Side-chain swaps in an antibody Fv modelled against a YheU family protein

Target, a YheU family protein from Planctomycetota: MKIPHTQVSAEALRAIVEEFVTRDGTDYTHVAQRISDVYGLLKTGDAELHFDAETNSCNIVMRST

Starting Fv, heavy and light variable domains: VH: EVKLVESGGDLVKPGGSLKLSCAASGFTFSSYLMSWVRQTPDKRLEWVATINKDGSLTYYPDSVKGRFTISRDNAKNTLYLQMSSLKSEDTAMYYCARDAKGKAFVYEYWGQGTTVTVSS VL: DIELTQSPSSLTVTAGEKVTMSCKSSQSLYDEVIRKNELTWYQQKPGQPPKLLIYWASNRHSGVPDRFTGSGSGRDFTLTISSVQAEDLAVYYCQNDETLPITFGAGTKLELK

Co-folded model of the target and the binder:
């Protein structure tokens, strides 16, 4: 199920994006820039949210051309 | 024995407020997404709200966003719908629905419904 | 918003006949992440809440008789009842569960002669 990013609260969206950019846990030096980049991708539609009911989580999915 | 029992439907005037309840039994309530779906007098079905297992995510169509609030109390096995700024267009039978496990927004079980009438 | 157009709006048939009804979507309901068509069918008998029949376009929900078959993909979907029985008198609704907002068709009413 696709979830429009405008259908979640700003707080929930921030938490989803932060989890996505920190998922690998390696380096936080560029986290703010990576968060900004993901917000940009969501705005352009190059990334989207997908809700997975099995995991009860909203995941960021990159759209390929 | 999955059982969903809605209550709190009433006749209200435009601009009024009303809170619906849904008592759940026969399953582990906290393991399921829950939804409100309404049926208008012309028999059309309309999605109203959905809440995830722990209440951290809620979803609404634009027609009710900012006026309705879905919530749950997992300790009491109860789903709620707080309605405010009610309009005549909100007149409907309101169903509590349990989403299917692993298939969000597929309504596996429905209650009997509770009637909300918004009229002058 | 995804619009679902159901046709016909009503059918009158004799028991034992085959019935086919259509649900057409304004957009594809194929979800590329889960690789399923996210279309759901419900049955609503008079005086009862809706009941889940078919999910993912073609998967029968538990306890649904074999005479009910869902088919189609993308934007075009069909519900078929192979031999209509008296208890199948109902309104049948299709639902988009691909994206928000969740939307329903207007229904197809099945009546028996």
């Amino acid at each position: 199920m696709k979830i429009p990013h405008t259908q979640v609260s700003a707080e929930a969206l921030r938490a989803i994006v932060e989890e996505f950019v920190t998922r690998d846990g390696t380096d936080y030096t560029h986290v703010a820039q990576r968060i900004s980049d993901v917000y940009g991708l969501l705005k352009t539609g190059d990334a989207e949210l997908h809700f997975d009911a099995e995991t009860n989580s909203c995941n960021i999915v990159m759209r390929s051309t | 024995e999955v059982k969903l029992v809605e209550s709190g439907g009433d006749l209200v005037k435009p601009g009024g407020s009303l809170k619906l309840s849904c008592a759940a039994s026969g399953f582990t309530f906290s393991s399921y997404l829950m939804s409100w779906v309404r049926q208008t007098p012309d028999k059309r079905l309309e999605w109203v709200a959905t809440i995830n297992k722990d209440g951290s995510l809620t979803y609404y169509p634009d027609s009710v966003k900012g006026r309705f609030t879905i919530s749950r109390d997992n300790a009491k096995n109860t789903l709620y719908l707080q309605m405010s700024s009610l309009k005549s267009e909100d007149t409907a039978m309101y169903y509590c629905a349990r989403d299917a496990k692993g298939k969000a927004f597929v309504y596996e079980y429905w209650g009997q419904g509770t009637t909300v009438t918004v009229s002058s | 918003d995804i619009e679902l157009t159901q046709s016909p709006s009503s059918l009158t048939v004799t028991a034992g006949e085959k019935v086919t009804m259509s649900c057409k979507s304004s957009q594809s309901l194929y979800d590329e992440v889960i690789r399923k068509n996210e279309l759901t069918w419900y049955q609503q008998k008079p005086g009862q809440p809706p009941k889940l029949l078919i999910y993912w376009a073609s998967n029968r929900h538990s306890g649904v008789p074999d005479r009910f078959t869902g088919s189609g993909s993308g934007r075009d979907f069909t519900l078929t009842i192979s031999s209509v029985q008296a208890e199948d008198l109902a309104v049948y609704y299709c639902q988009n569960d691909e994206t928000l907002p969740i939307t329903f068709g207007a229904g197809t009413k099945l009546e028996l002669k």

The site comprised the target's N-terminal residues, including Met1, Lys2, Ile3 and Pro4, and a stretch from His50 to Val61, where a loop joins two strands. Residues were numbered sequentially along each chain, not by an antibody convention. All structures and outcomes were computed, not measured, with binding judged by scoring modelled interfaces. Each round made two swaps in the best design so far, the template, which was replaced only by a superior variant.

Round 1 put alanine in place of heavy-chain Leu33 and leucine in place of heavy-chain Ala104. Both original residues lay against target Phe51. The variant was inferior by the score and could not be placed reliably on the target. Shrinking one side chain while enlarging the other may have spoiled the fit around the aromatic ring.

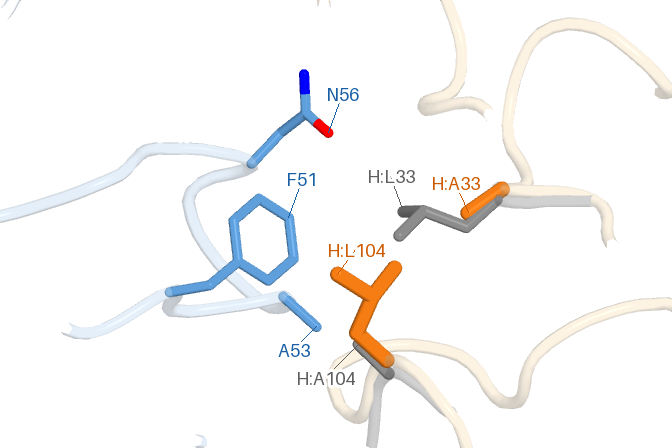
Heavy-chain Leu104 and Ala33 laid onto the template's pose near target Phe51, Ala53 and Asn56, with old side chains gray, new ones orange and target residues blue. The close-ups each come from a single predicted structure, whose polar contacts are dashed; a bond that most other predictions lack is treated as absent in the text.

Round 2 tested aspartate in place of light-chain Val33, which touched target His50 and Val61, and tyrosine in place of light-chain Glu38, which hydrogen-bonded to the backbone of target Met1. Predicted binding was reduced, and no dependable pose emerged. A charge on a nonpolar contact or the loss of the glutamate's bond could have been responsible.

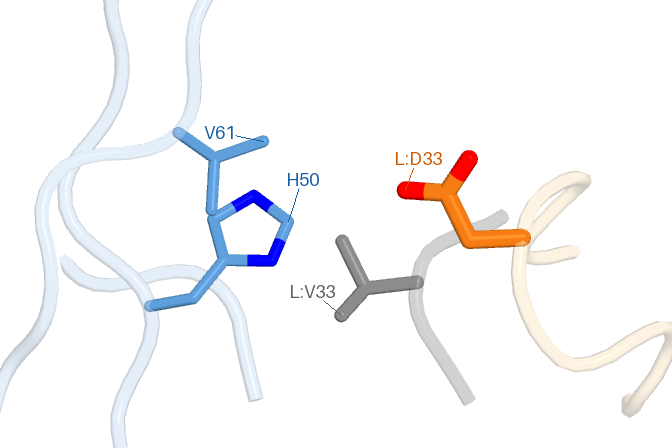
Aspartate in place of light-chain Val33, with target His50 and Val61.

Round 3 introduced tryptophan in place of light-chain Asp31 and proline in place of light-chain Leu100. The aspartate hydrogen-bonded to target His50 and the Met1 backbone, while the leucine contacted target Met1, Ile3, Pro4 and Gln7. The score ranked the variant inferior, and its placement was uncertain. Both swaps probably disturbed the hold on the target's N-terminus.

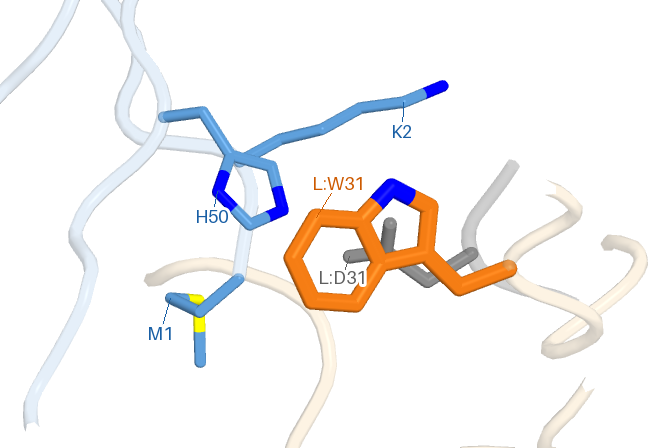
Light-chain Trp31 laid onto the template's pose beside target Met1, Lys2 and His50.

In round 4, the heavy chain received methionine in place of Lys103, which grazed target Ala53, and tryptophan in place of Ala104, next to target Phe51. Predicted binding was reduced, without a trustworthy model of the complex. As with leucine earlier, position 104 may have lacked room for a large side chain.

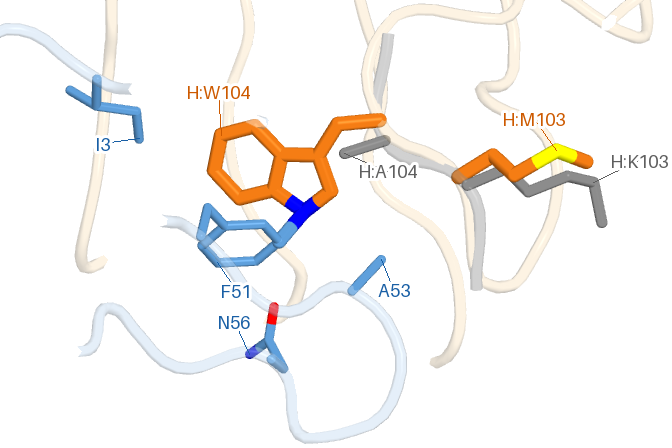
Heavy-chain Trp104 and Met103, with target Ile3, Phe51, Ala53 and Asn56.

Round 5 combined threonine in place of heavy-chain Asn52, which rested on target Asn56, with leucine in place of light-chain Asp31, the partner of target Met1 and His50. This variant was inferior by the score and had no reliable pose. Leucine's side chain cannot form the aspartate's hydrogen bonds, a plausible cause.

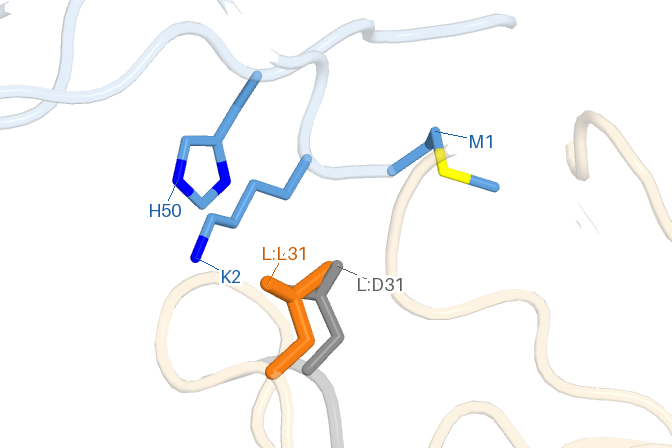
Leucine in place of light-chain Asp31, with target Met1, Lys2 and His50.

Round 6 used serine in place of heavy-chain Asp54 and lysine in place of light-chain Ile34, residues that only brushed target Asn56 and His50, respectively. Predicted binding was reduced and the docking was uncertain. Such marginal contacts did not explain the result.

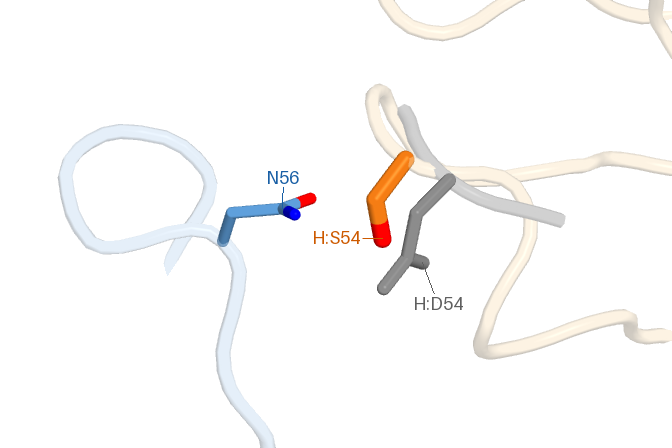
Serine in place of heavy-chain Asp54, with target Asn56.

Round 7 placed tyrosine at two heavy-chain positions, in place of Asp54, at the edge of target Asn56, and of Phe105, which lay on target Met1. By the score the variant was inferior, again without a credible pose. The added hydroxyl at 105 may have suited the methionine poorly, although the loss of Asp54 could also have mattered.

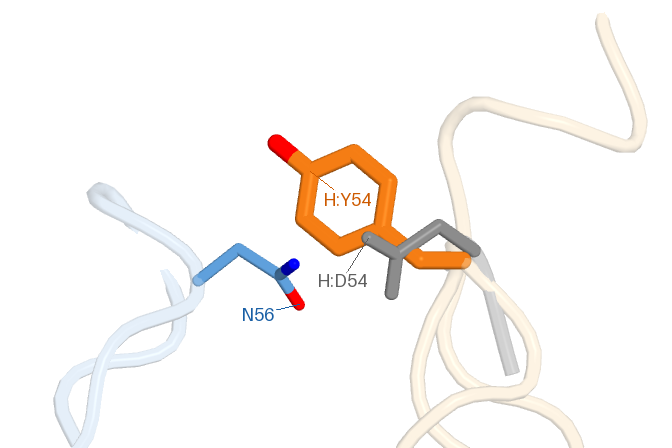
Heavy-chain Tyr54 laid onto the template's pose near target Asn56.

Round 8 brought aspartate in place of heavy-chain Lys53, which leaned on target Asn56, and glutamine in place of light-chain Glu98, which made a salt bridge and a backbone-to-backbone hydrogen bond with target Lys2. Predicted binding was greatly improved, and this variant became the template. Asp53 hydrogen-bonded to Asn56, while Gln98 kept the backbone bond without the salt bridge. Heavy-chain Leu33 now also reached target Asn56, and Phe105 reached Ile3 and Phe51. A short carboxylate is a good acceptor for an asparagine amide, which may explain the gain, but neither swap was tested alone.

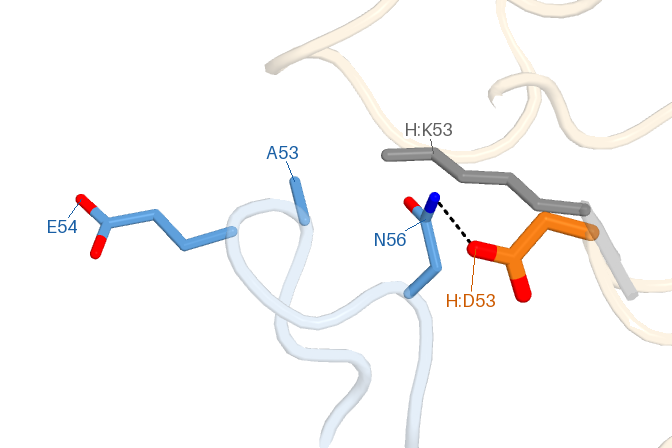
Aspartate in place of heavy-chain Lys53, with target Ala53, Glu54 and Asn56.

Round 9 tried histidine in place of heavy-chain Gly102, barely in reach of target Ala53, and phenylalanine in place of light-chain Leu100, against target Met1, Ile3, Pro4 and Gln7. The variant was far inferior by the score. Both new residues retained the old contacts, and heavy-chain Tyr59 gained target Cys58. However, heavy-chain Phe105 lost target Ile3, and light-chain Glu38 no longer packed against Met1. The larger ring may have crowded its neighbours, or the loop may have needed glycine's flexibility.

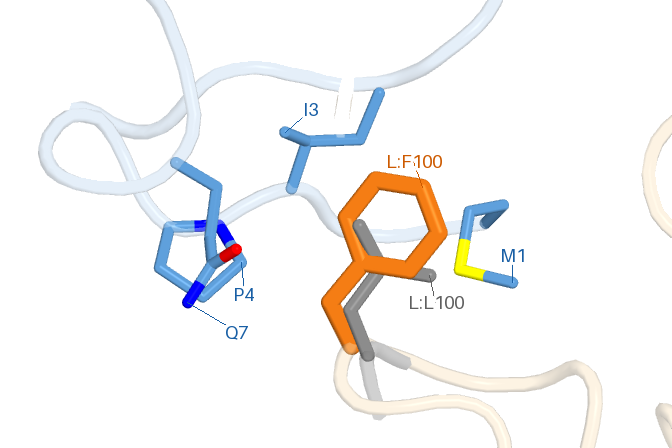
Phenylalanine in place of light-chain Leu100, with target Met1, Ile3, Pro4 and Gln7.

In round 10, the heavy chain took tyrosine in place of Ser31, which skimmed target Asn56, and glutamate in place of Asp53, which hydrogen-bonded to it. Predicted binding was reduced. Glutamate preserved the bond and tyrosine added nothing, while heavy-chain Phe105 lost target Ile3. The longer acid perhaps fitted less well, but the contacts offered little explanation.

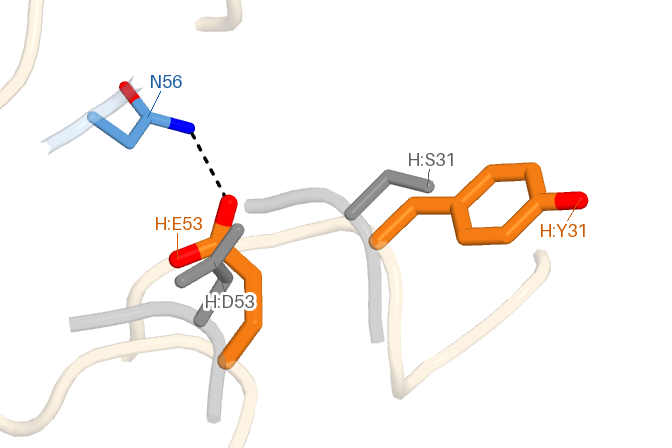
Heavy-chain Glu53 and Tyr31, with target Asn56.

Round 11 paired phenylalanine in place of heavy-chain Leu57, which by then touched target Val8, with leucine in place of light-chain Glu38, which lay against target Met1 and bonded to its backbone. The result was inferior by the score. Phe57 extended to target Ala12, Ile16 and Ser57, and heavy-chain Asn52 gained a bond to the Asn56 backbone. Leu38, however, lost the Met1 bond, light-chain Ile102 left Met1, and heavy-chain Phe105 left Phe51. A weaker hold on the N-terminus probably outweighed the extra packing.

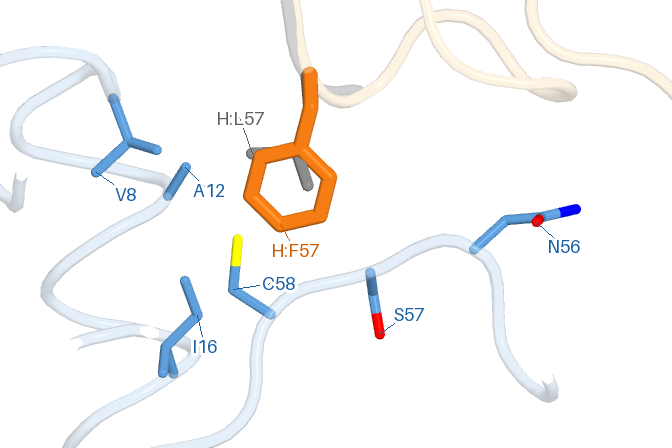
Phenylalanine in place of heavy-chain Leu57, with target Val8, Ala12, Ile16, Asn56, Ser57 and Cys58.

Round 12 gave the heavy chain leucine in place of Tyr59, which contacted target Ile3, and proline in place of Ala104, which contacted target Phe51. Predicted binding was improved, and both swaps entered the template. Each kept its partner, and heavy-chain Asn52 gained a hydrogen bond to the target Asn56 backbone, although Phe105 lost Ile3. Leucine suits an aliphatic neighbour, and proline, more compact than the earlier replacements at 104, may have stiffened the loop.

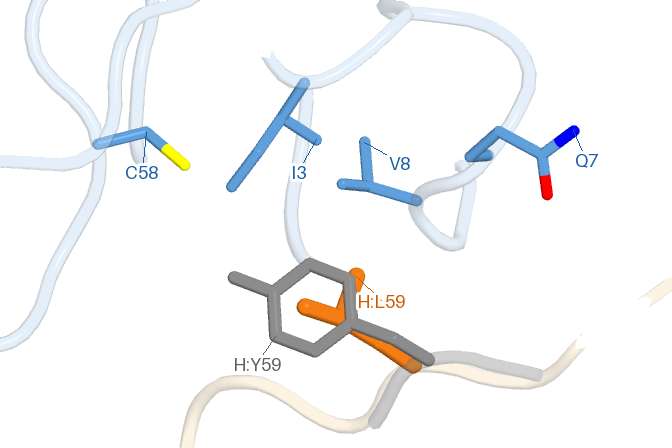
Leucine in place of heavy-chain Tyr59, with target Ile3, Gln7, Val8 and Cys58.

Round 13 examined leucine in place of heavy-chain Asp53, bonded to target Asn56, and threonine in place of light-chain Asp31, bonded to target Met1 and His50. Predicted binding was sharply reduced. Leu53 still touched Asn56 and bonded to it through its own backbone, but Thr31 lost both bonds and scarcely reached His50. Among other shifts, heavy-chain Leu33 lost target Asn56 and Leu57 lost Val8. The missing bonds at light-chain 31 were a likely cause, consistent with the other replacements there.

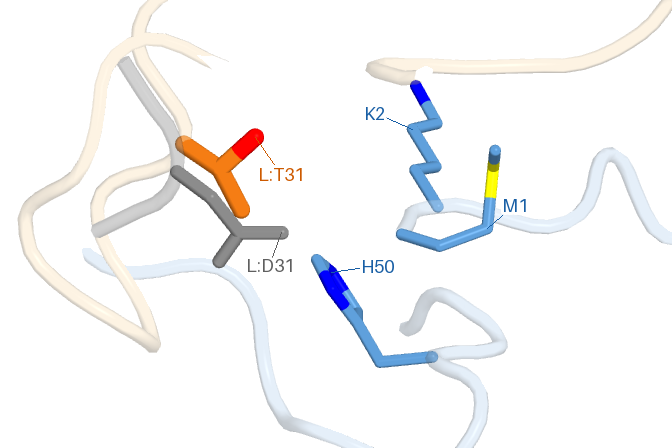
Threonine in place of light-chain Asp31, with target Met1, Lys2 and His50.

Round 14 made two heavy-chain swaps, alanine in place of Ser31, at the fringe of target Asn56, and threonine in place of Asn52, bonded to that residue's backbone. Predicted binding was essentially unchanged, so the template stood. Ala31 remained peripheral, Thr52 exchanged the bond for contact with target Phe51, and heavy-chain Phe105 regained Ile3. This tolerance suggested that the Asp31 swap had been the costlier one in round 5, albeit on a different template.

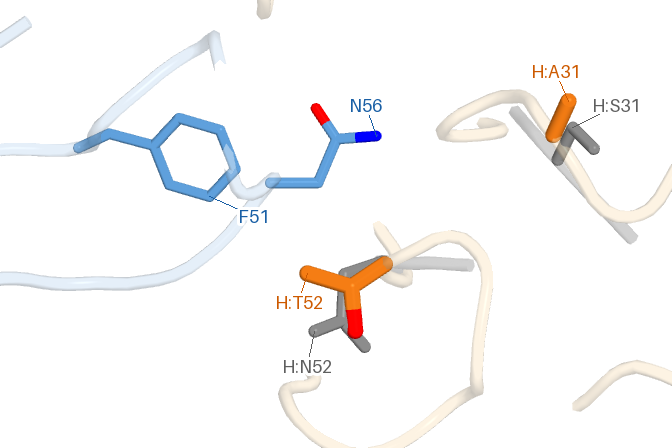
Heavy-chain Thr52 and Ala31, with target Phe51 and Asn56.

Round 15 set methionine in place of heavy-chain Phe105, which touched target Met1 and Phe51, and glutamate in place of light-chain Asp97, which hardly met Met1. The variant was superior by the score and became the template. Met105 contacted only Met1, and Glu97 stayed marginal. A flexible side chain may have settled against Met1 more easily than a ring, though no added contact accounted for the gain.

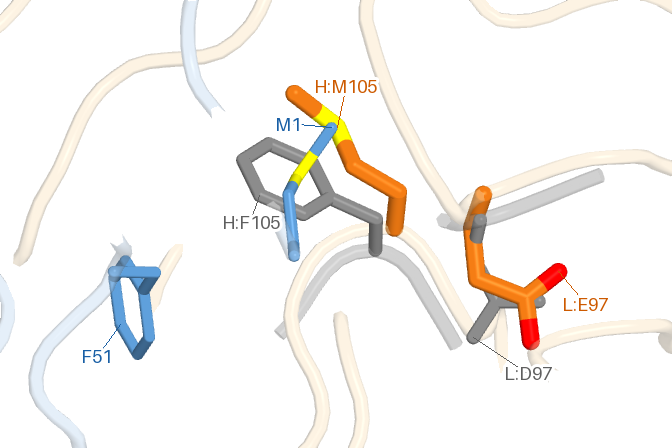
Heavy-chain Met105 and light-chain Glu97, with target Met1 and Phe51.

Round 16 involved serine in place of heavy-chain Leu33, which spanned target Phe51 and Asn56, and isoleucine in place of light-chain Thr99, which hydrogen-bonded to the target Lys2 backbone. Predicted binding was reduced. Ser33 bonded to Asn56 but left Phe51, and heavy-chain Asp53 lost its Asn56 bond. Ile99 lay against target Lys2 and Pro4 without a hydrogen bond. New contacts elsewhere, including a salt bridge from light-chain Glu32 to Lys2, apparently did not compensate.

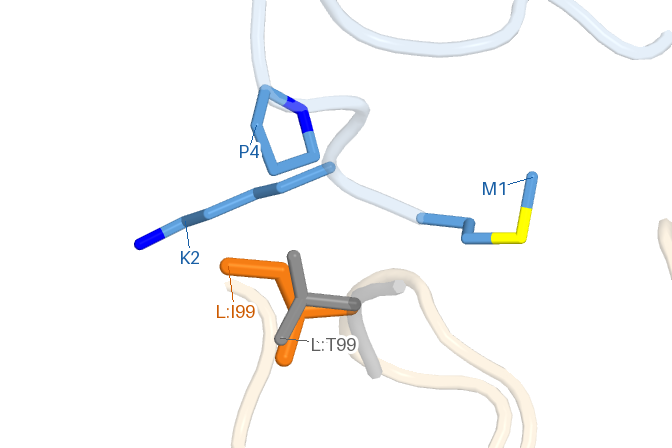
Isoleucine in place of light-chain Thr99, with target Met1, Lys2 and Pro4.

Round 17 substituted arginine in place of heavy-chain Leu59, against target Ile3, and histidine in place of light-chain Ile34, just within reach of target His50. The variant was far inferior by the score, and no reliable complex was obtained. A charge beside Ile3 was plausibly unfavourable, but light-chain Ile34 had also been replaced in the inferior variant of round 6.

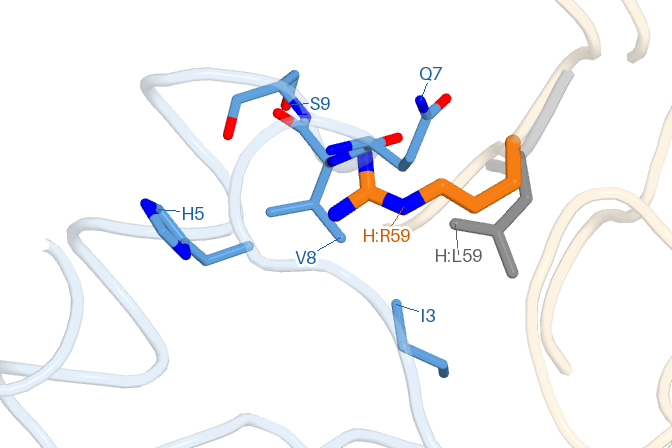
Heavy-chain Arg59 laid onto the template's pose near target Ile3, His5, Gln7, Val8 and Ser9.

The best design was the round 15 template, far superior to the start by the score and with a confidently predicted interface. It carried heavy-chain Asp53, Leu59, Pro104 and Met105, and light-chain Glu97 and Gln98.

Final Fv: VH: EVKLVESGGDLVKPGGSLKLSCAASGFTFSSYLMSWVRQTPDKRLEWVATINDDGSLTLYPDSVKGRFTISRDNAKNTLYLQMSSLKSEDTAMYYCARDAKGKPMVYEYWGQGTTVTVSS VL: DIELTQSPSSLTVTAGEKVTMSCKSSQSLYDEVIRKNELTWYQQKPGQPPKLLIYWASNRHSGVPDRFTGSGSGRDFTLTISSVQAEDLAVYYCQNEQTLPITFGAGTKLELK

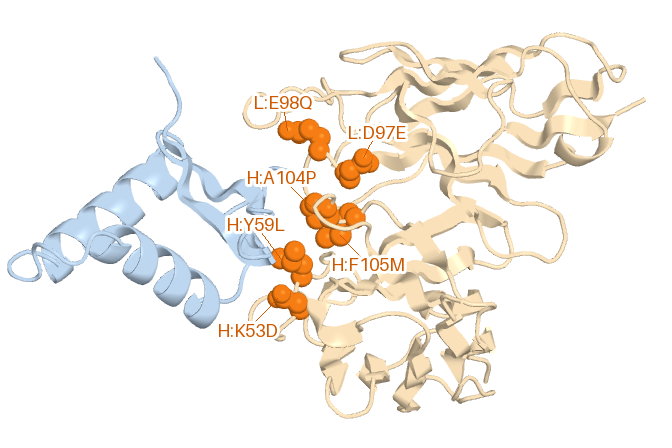
The final complex, with the target pale blue, the binder pale orange and side chains that differ from the start as orange spheres.

Because swaps came in pairs, preferences at single positions remained inferences. The predictions favoured a polar hold on the target's N-terminus: light-chain Asp31 bonding to Met1 and His50, Glu38 to Met1, and Thr99 and the backbone of residue 98 to Lys2. A salt bridge to Lys2 appeared dispensable. Target Asn56 was best matched by a short acid at heavy-chain 53.

Elsewhere, the predictions favoured nonpolar side chains of moderate size: heavy-chain Leu33 and Pro104 on target Phe51, Leu59 on Ile3 and Met105 on Met1, with light-chain Leu100 along the N-terminal segment and Val33 on His50 and Val61. They argued against removing the N-terminal hydrogen bonds, shrinking heavy-chain Leu33, putting charges on nonpolar contacts, or adding bulk at heavy-chain 104 and light-chain 100. Additional contacts alone did not ensure improved predicted binding.